The target is ribosomal protein L22 from a Chloroflexota bacterium, a component of the large (50S) ribosomal subunit. The site is a helical surface that mixes hydrophobic and charged side chains, and the binder is a 113-residue nanobody.

Target sequence: MKAISKNIGISSKKLKPYIDLVRDKNINEALVLLKYQKSPAAFEIHKTIESAIANAKDLLIPGLENLKINEIYANQGTTLKRWRAAARGRPGTFNHPTSHIVVKLSE

Starting nanobody: QVQLVESGGGLVQPGRSLRLSCAASGYTLDGQLMAWYRQAPGKQRELVASIGYFGTAKYADSVKGRFTISRDNGKNTVYLQMNSLKPEDTAVYYCNVIIYDYWGQGTQVTVSS

Folding the sequences together gives this model.
Amino acid sequence: MKAISKNIGISSKKLKPYIDLVRDKNINEALVLLKYQKSPAAFEIHKTIESAIANAKDLLIPGLENLKINEIYANQGTTLKRWRAAARGRPGTFNHPTSHIVVKLSE
Amino acid sequence: QVQLVESGGGLVQPGRSLRLSCAASGYTLDGQLMAWYRQAPGKQRELVASIGYFGTAKYADSVKGRFTISRDNGKNTVYLQMNSLKPEDTAVYYCNVIIYDYWGQGTQVTVSS
């Protein structure tokens, strides 16, 4: 049971503490831990875990309450270079780091 | 004991709206992944909509733009607003707590001329 959140506008470095917080935990515990972090990074990981649970439900996996976070990691995604019309005459190229969050559940 | 009770079903003409409610007792829906499923006679039960803890909703392609799932945690209730109903939406609609697989008894929705 797997989900991937692609092109999340948060660096993998910022995601890592929350990934480490929930690795190998039961899904209920993981969702509760992330709920209390009140951070955009934790929110994106929470949403990816929810997607993995929904995928497990679609596969008719029994006993969803017993699932654990078997693998979770963030890979560096595409770095978007953004050109913007410069306010105040300043040209700007921004590196907008993205990450892919991968969650795999197991019984 | 956990009970989920759906209400709000009925017979309506095509193009009309209904709002389904799912009230829980013996269980707090706050923080839970919730879903609406439907089952037409002779068909497999299918997902209609789901809603996560932070309010992120997902919809079956057949209902996108017409149905809206929502929750009111103060009333321990999940809703399905169904607009622009079609005869193809005729089914028994069930509320579900995704992780623990709790189901209600269902409410009949019939859309016909």

Residues are numbered sequentially along each chain, not by an antibody scheme. Every structure and outcome here is computed, and no binding has been measured.

At the start, the nanobody's CDR1 lies against target E50 and I53, while CDR2 reaches K35, F43, H46 and E50. CDR3 meets target I27, N28, I53, K57 and E65.

## Variant 1: L33G+N96E

The predicted interface for L33G+N96E is far worse than that of the starting design. Binder L33 in CDR1 packs against target E50 and I53, and N96 in CDR3 hydrogen-bonds to target K57. The variant has no reliable pose. Glycine removes packing and glutamate adds charge beside the binder's D101, but their effects cannot be separated.

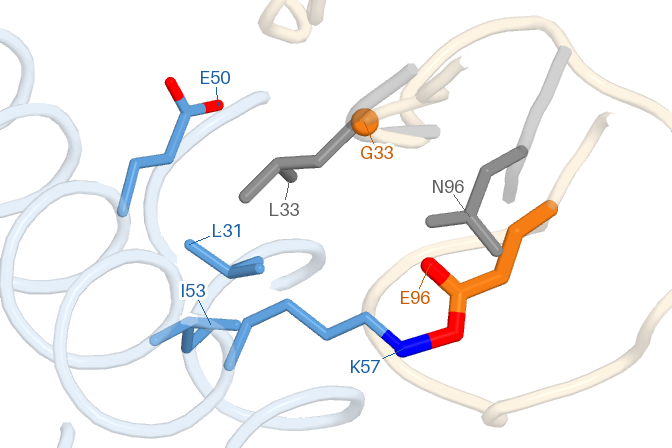
L33G+N96E near target L31, E50, I53 and K57, with old side chains gray, new ones orange and target residues blue. The close-ups each come from a single predicted structure, whose polar contacts are dashed; a bond that most other predictions lack is treated as absent in the text.

## Variant 2: T56N

With T56N, predicted recognition of the target improves over the starting design. In CDR2, threonine only grazes target K47, whereas asparagine packs against it and hydrogen-bonds to target E50. The amide probably supplies a donor that reaches the carboxylate. T56N is carried forward.

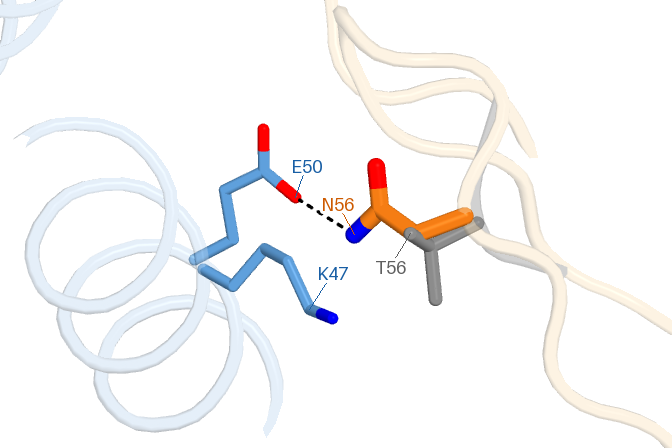
T56N beside target K47 and E50.

## Variant 3: Y100S

Binding after Y100S is predicted to be weaker than in the best design so far. This CDR3 tyrosine hydrogen-bonds to target N28 and rests against E65. Serine holds no lasting contact: it keeps a hydroxyl, but apparently lacks the reach and surface of the ring.

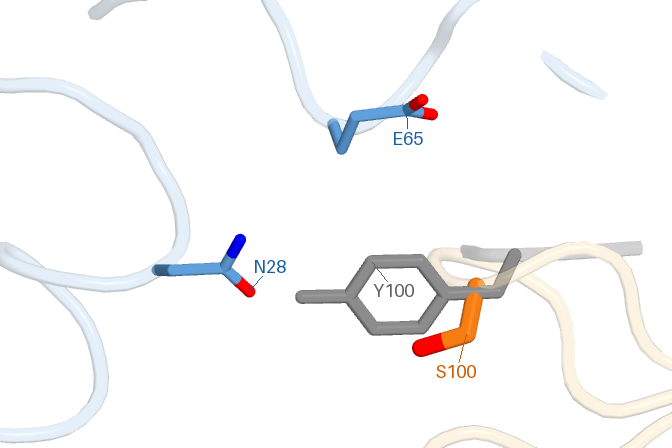
Y100S with target N28 and E65.

## Variant 4: D101T

The D101T variant is expected to bind far more weakly than the best design so far. Binder D101 in CDR3 forms a salt bridge with target K57, and with neutral threonine the nanobody cannot be placed confidently. That charge pair may anchor the loop.

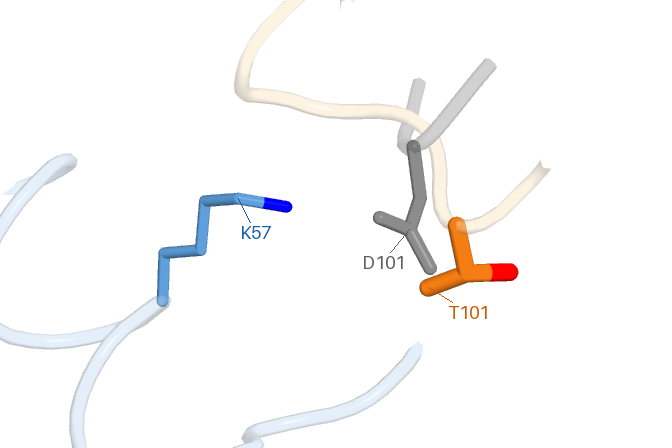
D101T laid onto the earlier design's pose, beside target K57.

## Variant 5: F54E

F54E gives a far poorer modelled interface than the best design so far. The CDR2 phenylalanine lies against target F43 and H46, and no dependable pose remains with glutamate. A carboxylate is costly to bury and probably a poor partner for these rings.

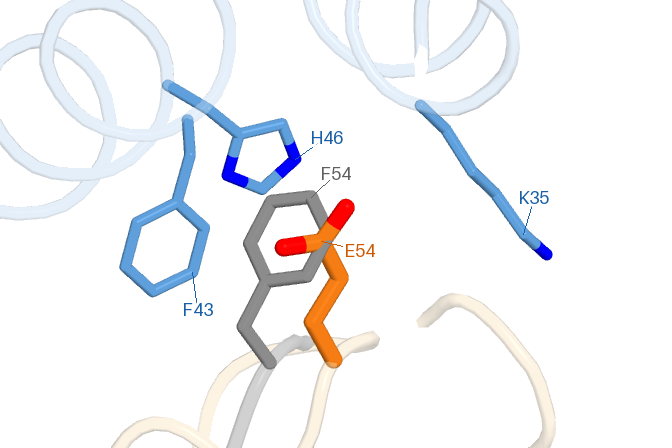
F54E near target K35, F43 and H46.

## Variant 6: Y100I

In the Y100I variant, predicted recognition falls far below the best design so far. Tyrosine's contacts with target N28 and E65 give way to an uncertain pose. Isoleucine is branched and cannot hydrogen-bond through its side chain, so hydrophobic bulk alone seems insufficient.

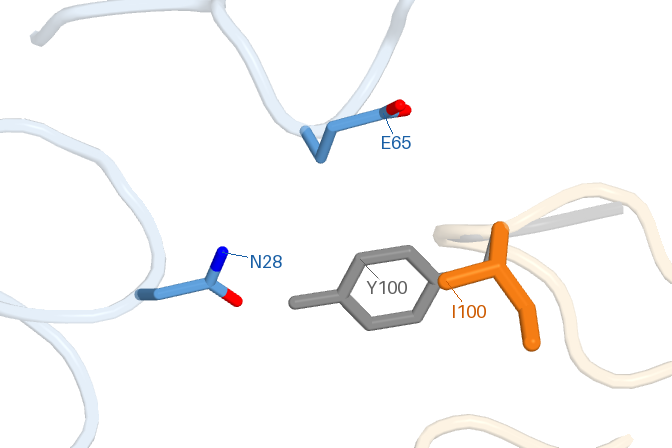
Y100I beside target N28 and E65.

## Variant 7: F54T

Predicted binding drops sharply after F54T. The binder gives up the ring that meets target F43 and H46, and no convincing pose emerges. Because threonine is neutral, the glutamate result is unlikely to reflect charge alone. Lost ring packing would explain both.

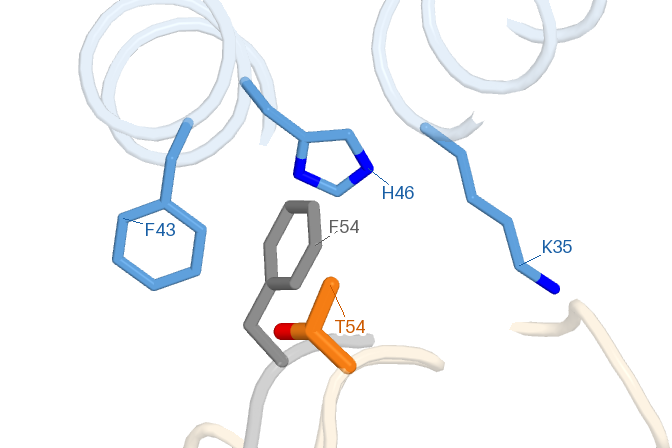
F54T with target K35, F43 and H46.

## Variant 8: I98W

The I98W binder is predicted to bind much more weakly than the best design so far. I98 in CDR3 packs against target K57, whose long aliphatic stem suits a nonpolar neighbor. Tryptophan leaves the pose unresolved, perhaps because its ring does not fit.

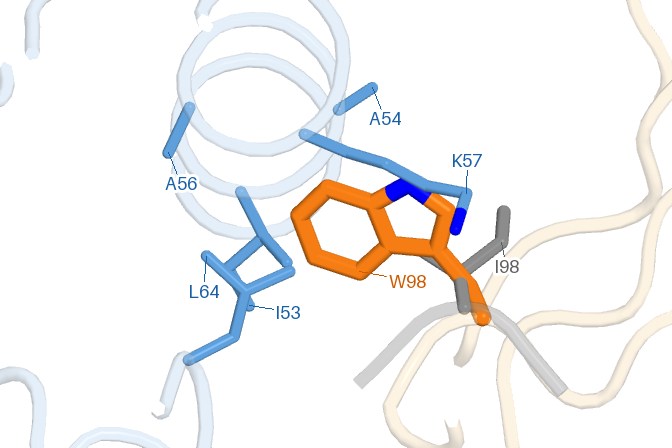
I98W on the earlier design's pose, among target I53, A54, A56, K57 and L64.

## Variant 9: L33Q+I99M

The computed interface for L33Q+I99M is better than that of the best design so far. Binder Q33 still packs on target E50 and gives up leucine's contact with I53, but gains a hydrogen bond to the E50 backbone. In CDR3, M99 keeps target I27, L64 and E65 while trading I53 for N28. Binder Y100 loses its hydrogen bond to N28.

Glutamine's amide and methionine's flexible chain are both plausible sources of the gain, so neither gets sole credit. Both are carried forward.

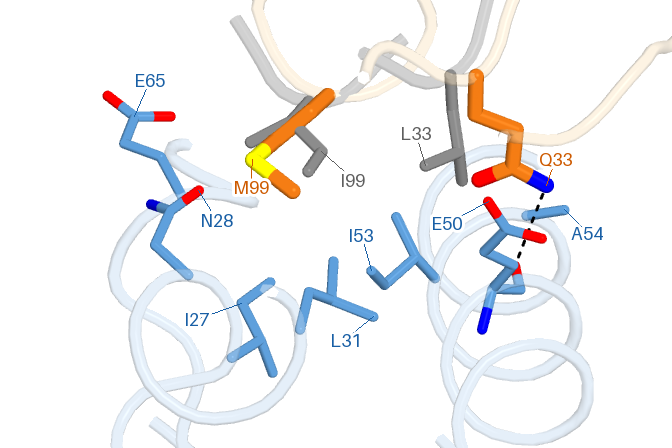
L33Q+I99M among target I27, N28, L31, E50, I53, A54 and E65.

## Variant 10: N56T+M99I

With N56T+M99I, modelled recognition is poorer than in the best design so far. Binder T56 loses the hydrogen bond to target E50 and scarcely reaches K47. I99 exchanges target N28 and L64 for I53, and Y100 regains its bond to N28. The decline agrees with the earlier benefit of N56, although the share due to position 99 is unknown.

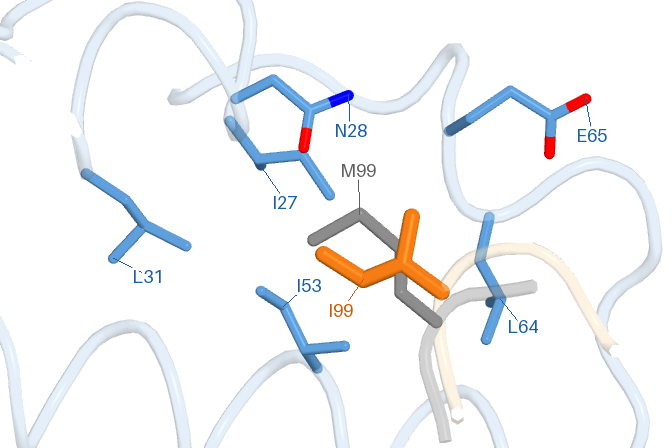
M99I among target I27, N28, L31, I53, L64 and E65.

## Variant 11: N96K

Binding after N96K is predicted to be greatly reduced. Asparagine can accept a hydrogen bond from target K57, whereas lysine brings a like charge toward it. Repulsion or added length may explain why no stable placement is found.

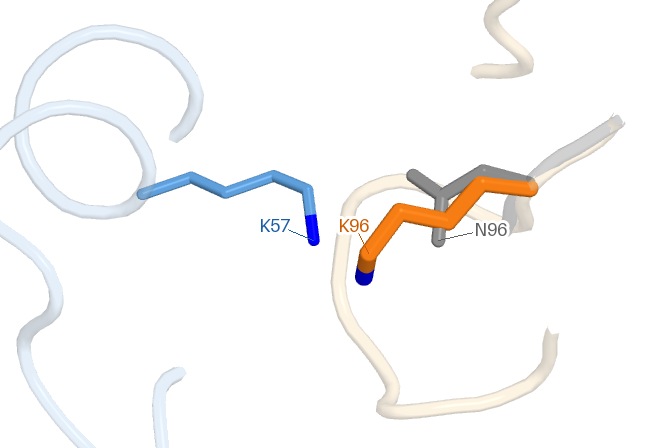
N96K laid onto the earlier design's pose, next to target K57.

## Variant 12: Y53W

The Y53W variant is expected to bind about as strongly as the best design so far. In CDR2, tryptophan keeps the packing on target K35 and the backbone hydrogen bond to E50, but loses H46. Elsewhere, binder D30 gains a salt bridge with K35 and Y100 bonds to target N28 again. These extra contacts bring no clear net gain, and Y53 stays.

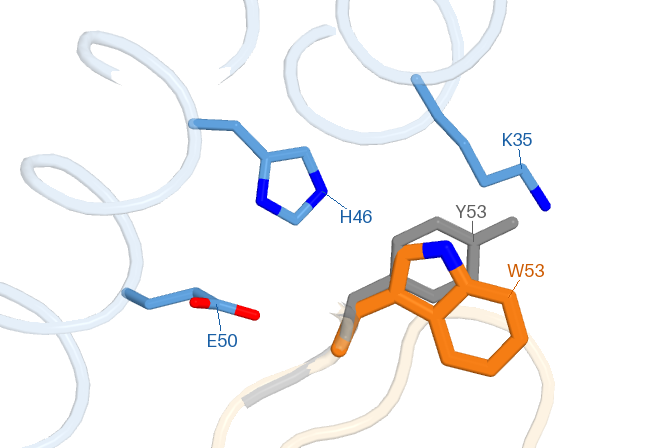
Y53W with target K35, H46 and E50.

## Variant 13: Q33A+N56T

The predicted interface for Q33A+N56T is far worse than that of the best design so far. Both amides that hydrogen-bond to target E50 are removed, and the pose becomes unreliable. N56T retained a pose when paired with M99I, which suggests that shortening Q33 matters, though Q33A is not tested alone.

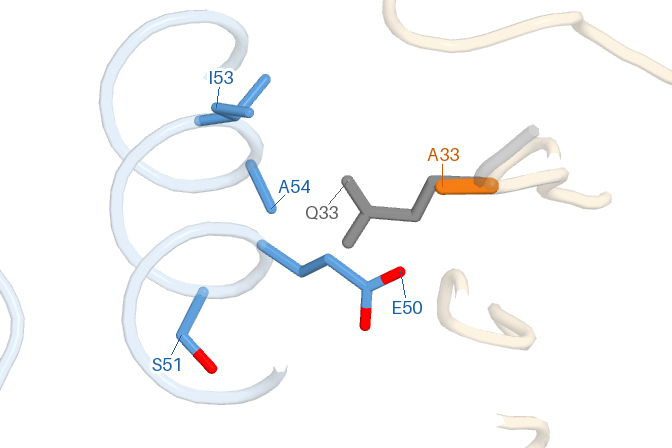
Q33A on the earlier design's pose, near target E50, S51, I53 and A54.

## Variant 14: G31V

G31V improves predicted recognition over the best design so far. The CDR1 glycine makes no consistent contact, but valine packs against target L31, V32 and K35. Its neighbors engage too: binder D30 forms a salt bridge with target K35, and binder Q32 hydrogen-bonds to target N28. Valine probably covers unused hydrophobic surface and may also steady the loop. It is carried forward.

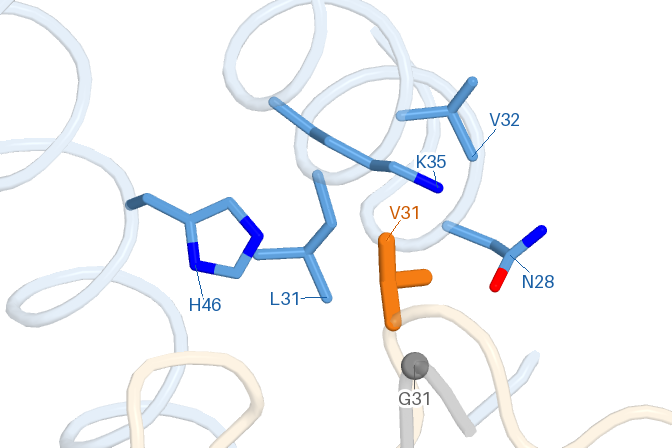
G31V among target N28, L31, V32, K35 and H46.

## Variant 15: F54N+N96Y

Predicted binding falls steeply after F54N+N96Y. The binder loses a ring that now packs on target F43, H46 and K47, along with the small amide bonded to K57. No trustworthy pose results. Both positions have been sensitive before, so either substitution could be responsible.

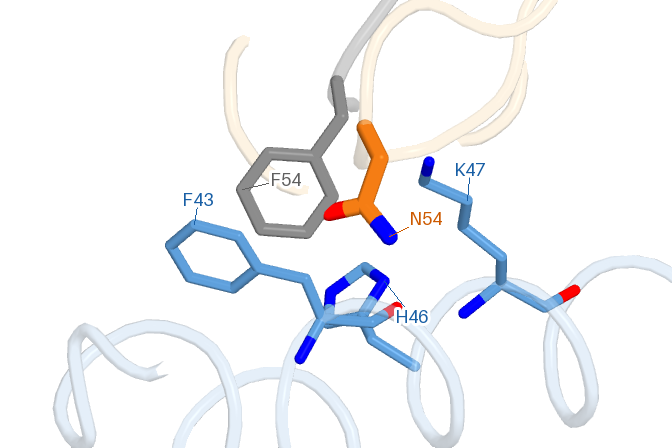
F54N laid onto the earlier design's pose, beside target F43, H46 and K47.

## Variant 16: Y100N

The Y100N binder is predicted to bind far more weakly than the best design so far. Tyrosine now packs only on target E65, which asparagine hardly reaches, and binder Q32 loses its bond to target N28. The ring thus seems to matter even without its own hydrogen bond. The contacts do not explain why the penalty exceeds that of serine.

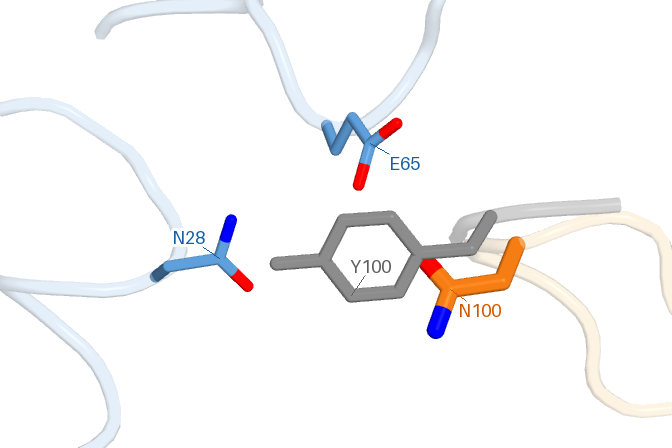
Y100N near target N28 and E65.

## Variant 17: V31P+M99L

V31P+M99L gives a worse computed interface than the best design so far. Binder P31 merely brushes target K35 and E50, giving up valine's packing on L31 and V32. L99 keeps target I27, L64 and E65 but swaps N28 for I53. Target N28 now hydrogen-bonds to binder Y100 instead of Q32. Lost CDR1 packing is a plausible cause, but leucine may contribute.

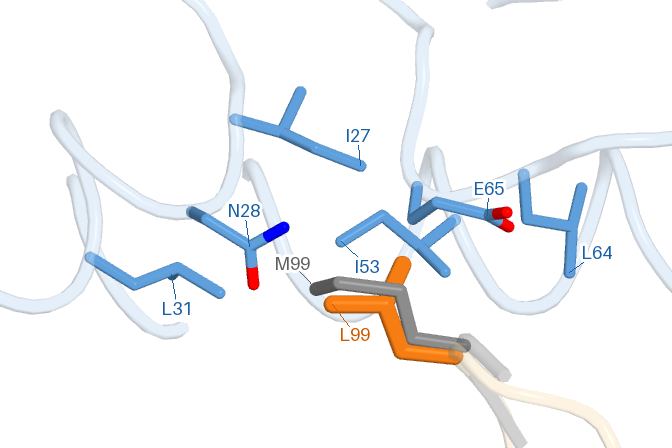
M99L among target I27, N28, L31, I53, L64 and E65.

## Variant 18: Y100E

In the Y100E variant, modelled recognition is much poorer than in the best design so far. Glutamate replaces the ring lying against target E65, and the pose is no longer well defined. Like-charge repulsion may compound the loss of aromatic packing.

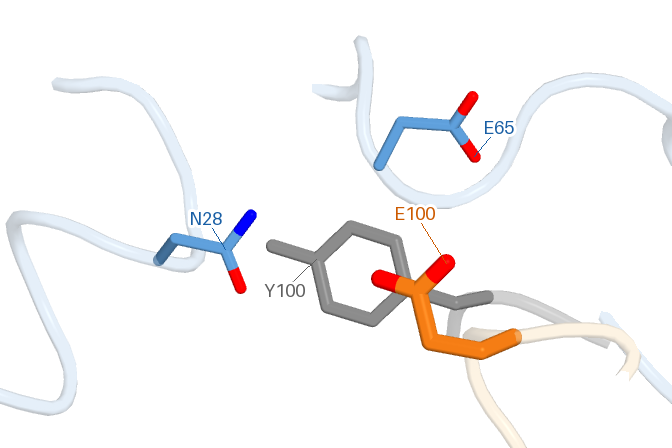
Y100E with target N28 and E65.

## Variant 19: N96R+Y100D

Binding after N96R+Y100D is predicted to be far weaker. Arginine replaces a hydrogen-bond partner of target K57, aspartate replaces the ring on target E65, and no credible pose is found. Each puts like charges together, though neither effect is isolated.

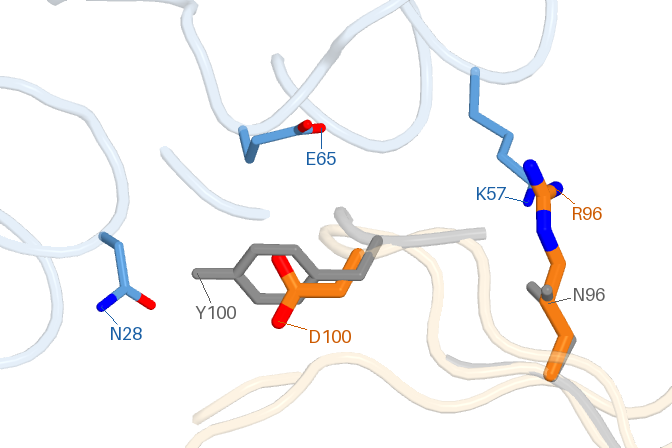
N96R+Y100D on the earlier design's pose, near target N28, K57 and E65.

## The resulting design

The best design overall is variant 14, which carries G31V+L33Q+T56N+I99M. It is predicted to bind far better than the starting nanobody, with moderate confidence in the modelled interface.

Final sequence: QVQLVESGGGLVQPGRSLRLSCAASGYTLDVQQMAWYRQAPGKQRELVASIGYFGNAKYADSVKGRFTISRDNGKNTVYLQMNSLKPEDTAVYYCNVIMYDYWGQGTQVTVSS

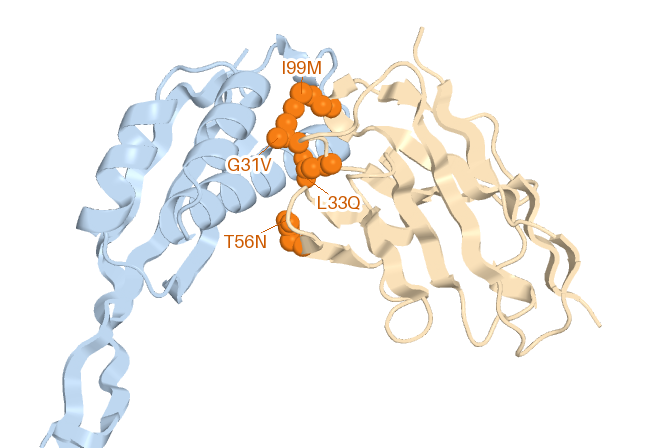
The whole final complex, with the target pale blue, the binder pale orange and side chains that differ from the start as orange spheres.

## What this target wants from a binder

In CDR1, the predictions favor a compact hydrophobic side chain at binder position 31, covering target L31, V32 and K35, with D30 and Q32 making polar contacts alongside. Around target E50 they favor amides at binder positions 33 and 56, with the clearest evidence for N56. CDR2 appears to need phenylalanine at 54 against target F43 and H46, while 53 accepts tyrosine or tryptophan.

In CDR3, the preferred arrangement surrounds target K57 with a small amide at 96, an aliphatic side chain at 98 and an acid at 101. Methionine suits 99 near target I27 and L64, although it is never tested alone, and tyrosine outperforms every replacement tried at 100.

The predictions argue against removing the rings at 54 and 100, neutralizing D101 or crowding position 98. They also disfavor a positive charge facing target K57 or a negative one facing target E65.